The target is a hydrogenase maturation protease from Acidobacteriota.

Target sequence: MHPRSRLPPPGPGRLAARVLCLGNELLADDALGAAVAAELERLGPEGVEVVFTPLTGFYLLEHLLDTPRLVVVDTIVSGAAPPGTIRTFREEDVQTPPGGSPHYVGLFEALAAARALGLAAPGEITLLAVEAADCSTVGGAMHPAVKAALPQVVRRVLNLLNGAGG

Starting minibinder sequence: DLIANMIKVMQGVIAIIEEAMKHDSPEAIEEYGKMHDLLEVAVRIFEKRYGRYMTPEDRRKFEEIKAFLASLN

Predicted starting complex, target first:
């Protein structure tokens, strides 16, 4: 008998969910993702991996893998709502992705690539988009309304992870 | 086989890169950049996760993909 290959690399094979917080800490309101990740890590929800990354496009691909559920936190500058407004989108809702953030536009391209490559993409994806005032000023401060939304963003993430049907 | 199918997809990405390289339009330049990034990421993931599970045939094909990627720098 030919020796079988070893089991897949160690990883989050028993992960219940991952929270992927996107952003760049240097870019004003785009720092929200790092703040959300820090608070979630402090709370330490069981079976949940929290990841913050400034990566975009196909460089997100590894962060999509090996979790049954993925909650993505990102900021948008759409002008459609006041800063700090939280909107939830599921994958089926994102036939026409909301504008104002390059991060999540590349997210769904990376997800499609993961599936095409036969990689272990998540079965359930939710995007939490937070309306921002400014995601481009280097060294800019976070808008007070965006900063004030942080506790609610964290609570919405935790509620999604617990799910009414879960 | 899952690994063999993954390699075929990466070879398809190479074909897209090669076609984009024949043109100098803004669309072709953008497609080249996206597909180059995809191939770079896919090769890294594949080596890390599946390198030890490849058959000798799959390894040969994967090494050709890596050599192609290296030639783009």
């Amino acid at each position: 008998m030919h020796p079988r290959s070893r089991l897949p690399p160690p990883g989050p094979g028993r992960l219940a969910a991952r929270v992927l917080c996107l952003g760049n800490e240097l870019l004003a309101d785009d720092a929200l993702g790092a703040a959300v990740a820090a608070e979630l890590e402090r709370l330490g929800p069981e079976g949940v991996e929290v990841v913050f990354t400034p990566l975009t496009g196909f460089y997100l691909l590894e962060h999509l893998l090996d979790t049954p559920r993925l909650v993505v936190v990102d900021t948008i500058v759409s002008g459609a709502a006041p800063p700090g407004t939280i909107r939830t989108f599921r994958e089926e809702d994102v036939q026409t992705p909301p504008g104002g953030s390059p991060h999540y536009v590349g997210l769904f391209e990376a997800l499609a690539a993961a599936r095409a490559l036969g990689l272990a993409a998540p079965g359930e994806i939710t995007l939490l988009a937070v309306e921002a005032a400014d995601c481009s000023t280097v060294g800019g401060a976070m808008h007070p309304a965006v900063k004030a939304a942080l506790p609610q963003v964290v609570r919405r993430v935790l509620n999604l992870l617990n799910g009414a049907g879960g | 086989d899952l690994i063999a199918n993954m390699i075929k997809v990466m070879q398809g990405v190479i074909a897209i890169i090669e076609e984009a390289m024949k043109h100098d339009s803004p669309e072709a330049i953008e497609e080249y950049g996206k597909m180059h990034d995809l191939l770079e990421v896919a090769v890294r993931i594949f080596e890390k996760r599946y390198g030890r599970y490849m058959t000798p045939e799959d390894r040969r094909k994967f090494e050709e993909i890596k050599a192609f990627l290296a030639s783009l720098n």

All structures and changes in binding described here are computed predictions, with nothing measured in the lab.

## Mutant 1: R49H+R52Q

R49H+R52Q is predicted to make the binder far less potent than the starting design. Binder R49, on helix 2, lies against target L65 and forms a salt bridge with target D66, while binder R52, in the following loop, has no stable contact. The mutant cannot be placed reliably on the target, so its contacts are unknown. Histidine is shorter than arginine and mostly uncharged, which makes loss of the bridge a plausible cause, though either change could contribute. Neither is kept.

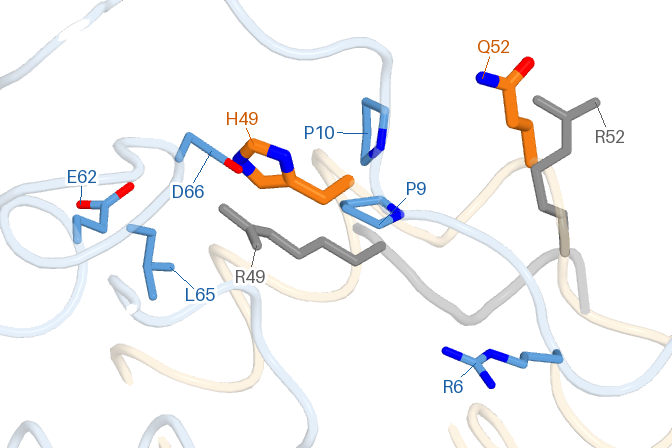
R49H+R52Q near target R6, E62, L65 and D66, with old side chains in gray, new ones in orange and target residues in blue. These views use one predicted model apiece and draw its polar contacts as dashes; the text goes by what most predictions agree on, which may be fewer bonds.

## Mutant 2: L38M+E40R

The predicted effect of L38M+E40R on binding, judged against the starting design, is a large reduction. On binder helix 2, L38 rests on target F58 and A113, and E40 hydrogen-bonds to target Y59. Again no dependable pose emerges. A flexible methionine may fit the hydrophobic patch less well, and arginine cannot accept a hydrogen bond as glutamate does, but the two effects cannot be separated. The starting design stays.

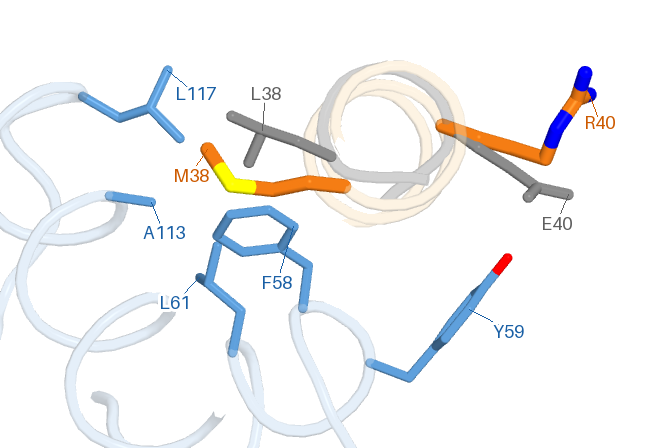
L38M+E40R laid onto the earlier design's pose, with target F58, Y59, L61, A113 and L117.

## Mutant 3: M21Q+E47Q+D58E

The binder bearing M21Q+E47Q+D58E is predicted to engage the target more tightly than the starting design does. Binder positions 21 and 47 make no lasting contact before or after. Nor does D58 on helix 3, but its replacement, E58, forms a salt bridge with R6 in a target loop, presumably because the extra methylene brings the carboxylate within reach. Elsewhere, binder M6 loses its contact with target G118. The new bridge is the likeliest source of the gain, although it is not tested alone. All three changes are carried forward.

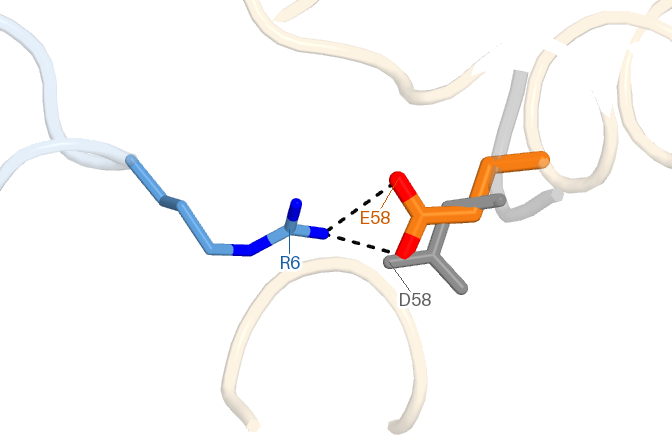
D58E with target R6.

## Mutant 4: Q11E+A42V

Q11E+A42V is expected to render the binder more potent than the best design so far. Binder position 11 has no stable contact in either form. Position 42, on helix 2, meets target L117 both times, and the larger valine may fill the space beside that leucine better. Binder N5 also gains hydrogen bonds to the backbone of target A116 and L117, while binder L38, I45 and R49 lose their packing against target A113, L119 and L65, respectively. This suggests that the binder settles a little differently, and neither change can take sole credit. Both are kept.

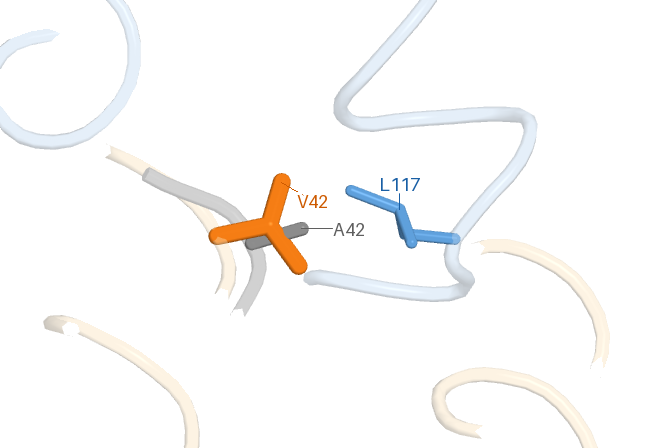
A42V with target L117.

## Mutant 5: K48R+E58V

Judged against the best design so far, the computed effect of K48R+E58V is a reduction in binding. Binder position 48 keeps a salt bridge with target E62, and binder R44 gains one to the same residue. Valine at 58, however, cannot pair with target R6. The binder's N-terminus loosens too: D1 and I3 lose target R6, and L2 loses target L7. The losses cluster on one target loop, which points to E58V without proving it responsible. Both changes are dropped.

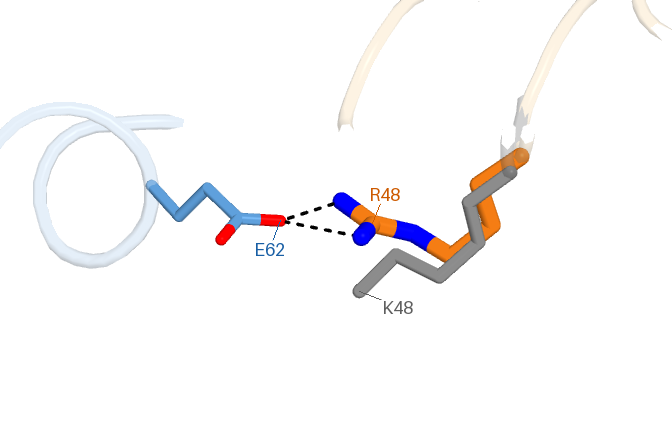
K48R with target E62.

## Mutant 6: M54L

With M54L, the binder is modelled as engaging the target more tightly than the best design so far. This residue sits in the loop between binder helices 2 and 3 and only grazes target R6, whether as methionine or leucine. The gain belongs to this single change, but the contacts do not explain it. Perhaps the less flexible leucine steadies the loop. M54L is carried forward.

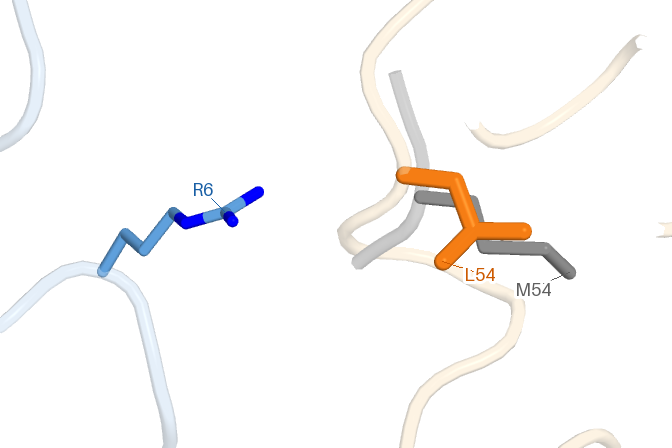
M54L with target R6.

## Mutant 7: E30L

E30L is predicted to leave the binder about as potent as the best design so far. Neither side chain at this helix 2 position holds a contact with the target, which probably explains why trading a charge for a hydrophobic group matters so little. The change is not kept.

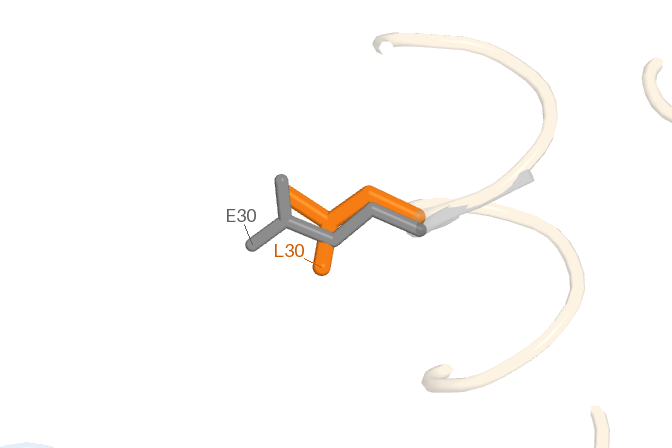
E30L, with no target residue close enough to be drawn.

## Mutant 8: Y53F

The modelled effect of Y53F on binding is roughly neutral relative to the best design so far. In this binder loop, phenylalanine lies against target L7 and P8 just as tyrosine does. The hydrogen bond to target R6 survives because it comes from the binder's backbone. The hydroxyl therefore looks dispensable, but with nothing gained, Y53 stays.

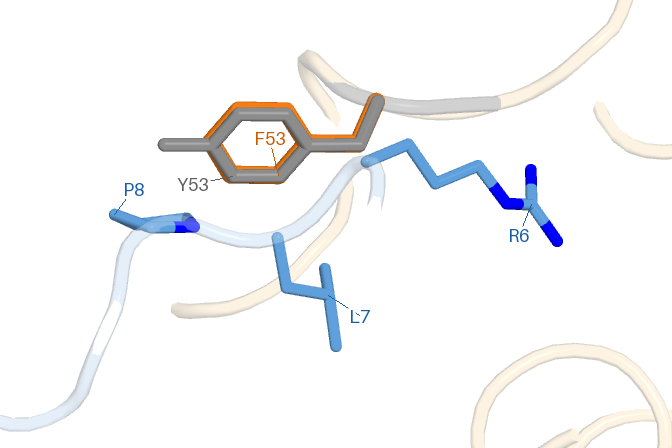
Y53F with target R6, L7 and P8.

## Mutant 9: D1N+E58Q

The binder carrying D1N+E58Q is expected to hold the target less tightly than the best design so far. Binder D1 and E58 each form a salt bridge with target R6, and neither amide keeps a stable contact. The backbone hydrogen bond from binder Y53 to that arginine also disappears. Because these changes remove charge while nearly preserving shape, they suggest that charge is what secures target R6, although each acid's share is unknown. Both acids are retained.

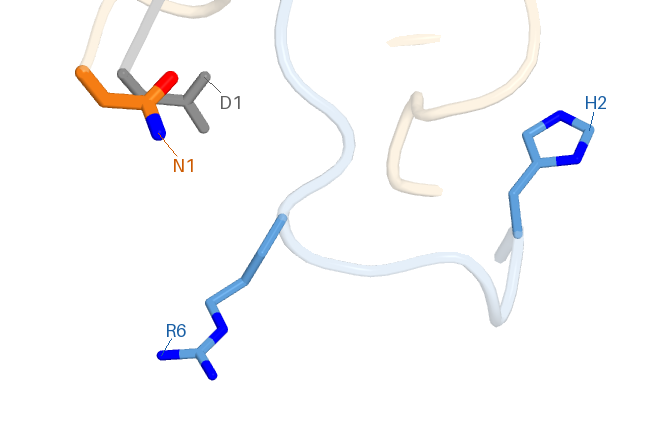
D1N with target H2 and R6.

## Mutant 10: K8S+A15E+H36R

K8S+A15E+H36R leaves the binder's predicted potency about equal to that of the best design so far. Binder positions 8 and 15 are on helix 1 and position 36 is on helix 2, and none engages the target consistently before or after. Together they seem to tolerate shifts in size and charge. None is carried forward.

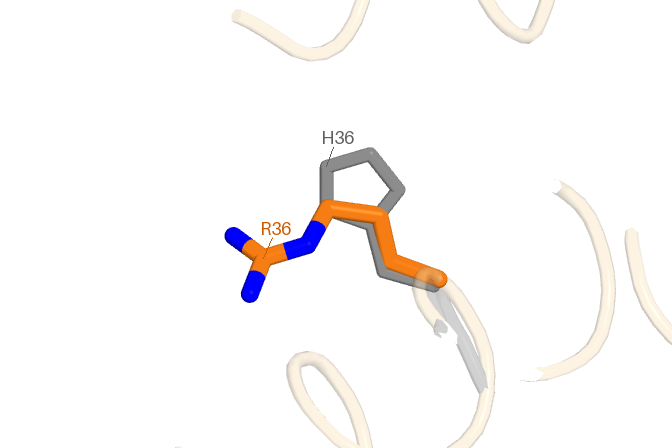
H36R, with no target residue near enough to show.

## Mutant 11: I45V

The predicted effect of I45V, compared with the best design so far, is weaker binding. On binder helix 2, valine still touches target E62 as isoleucine does, and binder V41 and R49 even gain packing against target F58 and L65, respectively. The contacts alone thus do not explain the loss. Valine is one carbon smaller and may fill this part of the interface less completely. I45 stays.

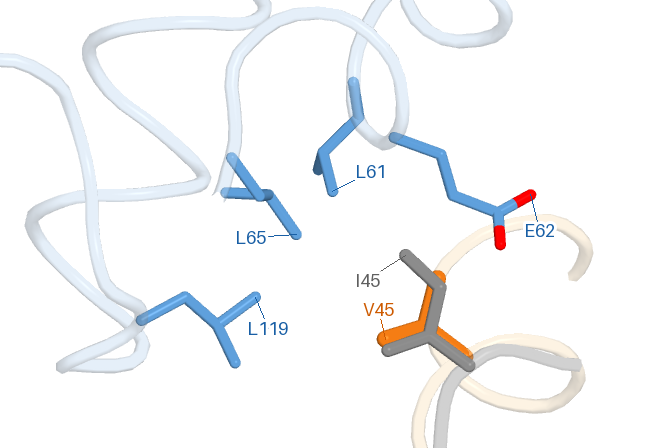
I45V with target L61, E62, L65 and L119.

## Mutant 12: E30L+E64A

The binder bearing E30L+E64A is computed to engage the target about as tightly as the best design so far. Binder position 30 again finds no stable partner, and neither glutamate nor alanine has one at position 64 on helix 3. Unlike the acids paired with target R6, these appear to contribute little. Neither change is kept.

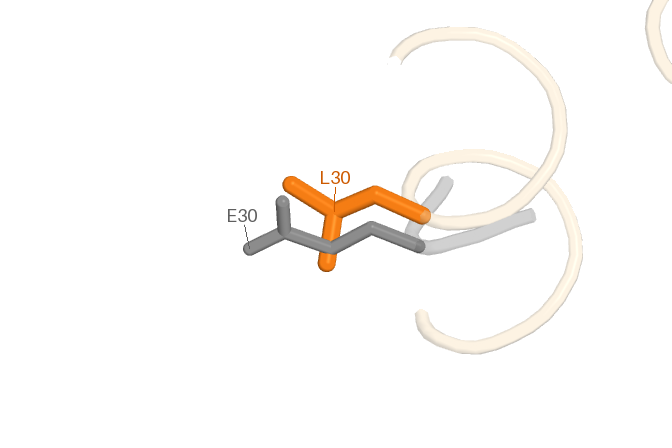
E30L in this double mutant, with no target residue within drawing range.

## Mutant 13: I3M+M6S+Y53R

I3M+M6S+Y53R is predicted to render the binder far less potent than the best design so far. Beforehand, binder I3 touches target L7, binder M6 sits against target L117 and L119, and binder Y53 holds target R6, L7 and P8. Afterwards, M3 and R53 have no stable contact, and the small, polar S6 only brushes target L117. Binder N5 loses its hydrogen bonds and E58 its salt bridge, though I45 gains contact with target L61. Stripping hydrophobic packing from several sites probably unsettles the polar contacts nearby, but no one change can be blamed. All are dropped.

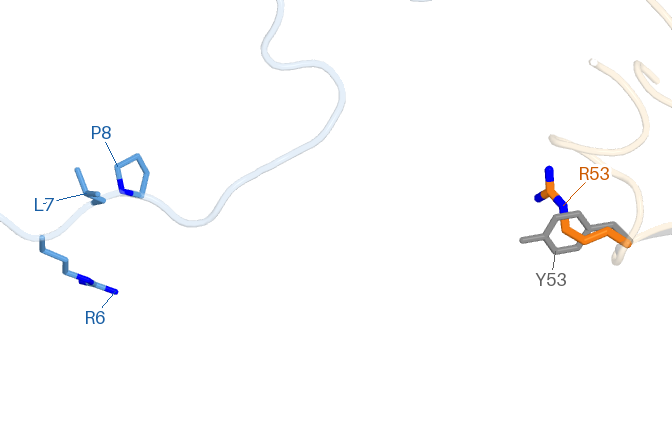
Y53R with target R6, L7 and P8.

## Mutant 14: L38Q+L54H

Against the best design so far, the expected effect of L38Q+L54H is a large reduction in binding. Binder L38 rests on target F58, while binder L54 only skims target R6. The mutant has no trustworthy pose from which to read new contacts. A polar amide would be a poor partner for the phenylalanine ring, and histidine may undo whatever leucine contributes at 54. Both leucines stay.

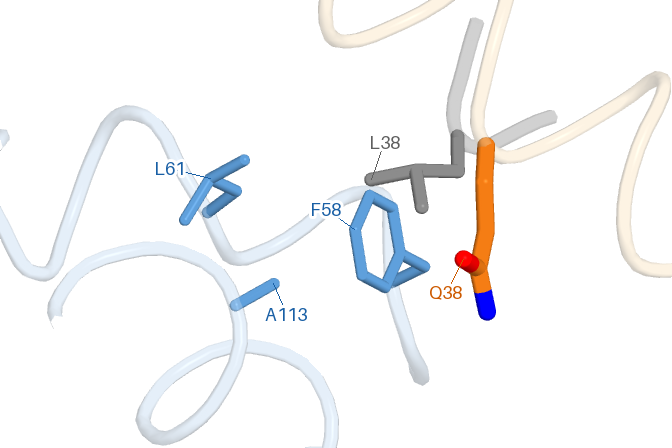
L38Q with target F58, L61 and A113.

## Mutant 15: I3V+L54Q+E58K

With I3V+L54Q+E58K, the binder is predicted to engage the target less tightly than the best design so far. The shorter binder V3 no longer holds target L7, Q54 loses the faint contact with target R6, and K58 puts a positive charge where an acid paired with that arginine. Binder Y53 also lets go of target R6 and L7. A looser grip on this target loop is the likely cause, and any of the changes could contribute. None is kept.

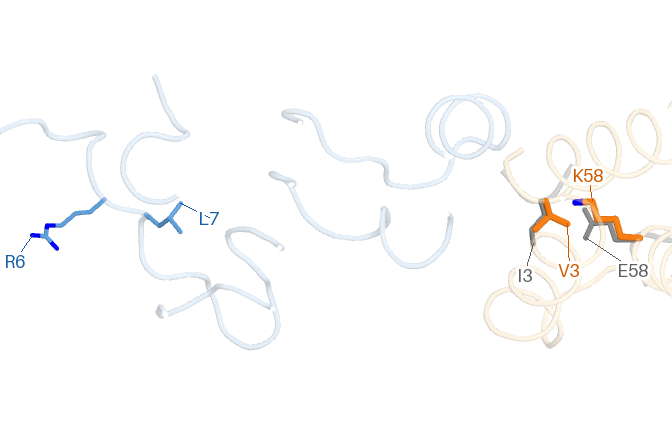
I3V+E58K with target R6 and L7.

## Mutant 16: V9M+D37K

V9M+D37K is expected to make the binder far less potent than the best design so far. On helix 1, binder M9 reaches target A116 as well as L117, yet binder N5 loses its hydrogen bonds to their backbone, perhaps because methionine props the helix away. On helix 2, K37 still leans on target Y59 but lacks aspartate's hydrogen bond, and binder M35 comes off target F58. Either change could account for the loss, and both are dropped.

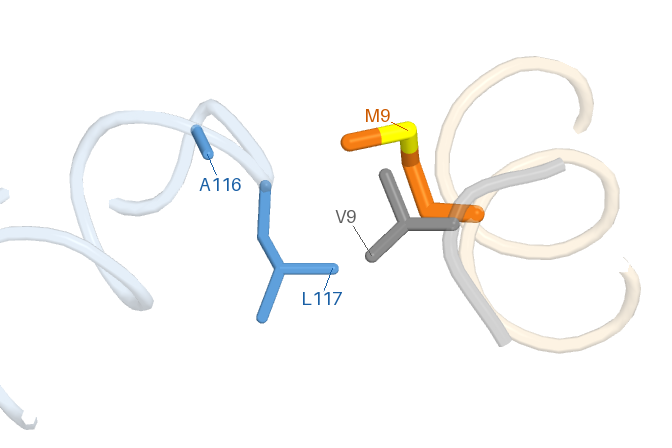
V9M with target A116 and L117.

## The resulting design

The best design overall is mutant 6, which carries Q11E+M21Q+A42V+E47Q+M54L+D58E. It is predicted to bind far better than the starting design, and its interface is modelled with confidence.

Final sequence: DLIANMIKVMEGVIAIIEEAQKHDSPEAIEEYGKMHDLLEVVVRIFQKRYGRYLTPEERRKFEEIKAFLASLN

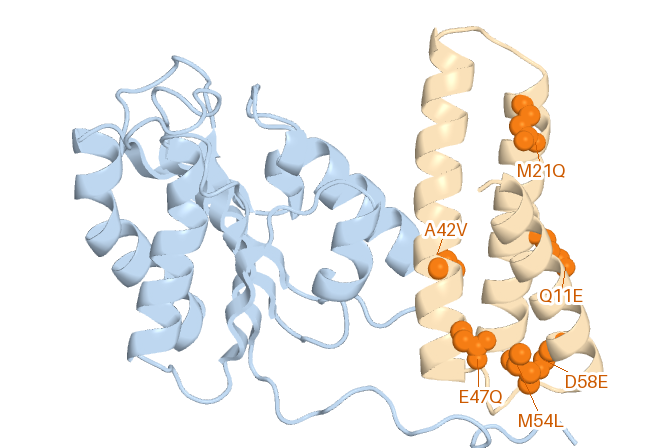
The whole final complex, with the target in pale blue, the binder in pale orange and side chains that differ from the start as orange spheres.

## What this target wants

The predictions favor a hydrophobic face on binder helix 2: M35 and L38 against target F58, V41 against target Y59 and L61, V42 against target L117, and isoleucine rather than valine at 45. Polar contacts border it, with binder D37 and E40 hydrogen-bonding to target Y59, and binder K34 and R49 pairing with target E109 and D66. On helix 1, hydrophobic M6 and compact V9 cover target L117, while N5 bonds to the adjacent target backbone.

At the target's R6–P8 loop, they favor acids at binder positions 1 and 58, with glutamate's reach at 58, along with isoleucine at 3, an aromatic ring at 53 and leucine at 54.

They disfavor neutralizing or reversing the paired charges, putting polar residues at hydrophobic contacts, and methionine at binder 9 or 38, although these lessons come from combined changes. The substitutions tried at binder 8, 15, 30, 36 and 64, which have no stable target contact, make little predicted difference.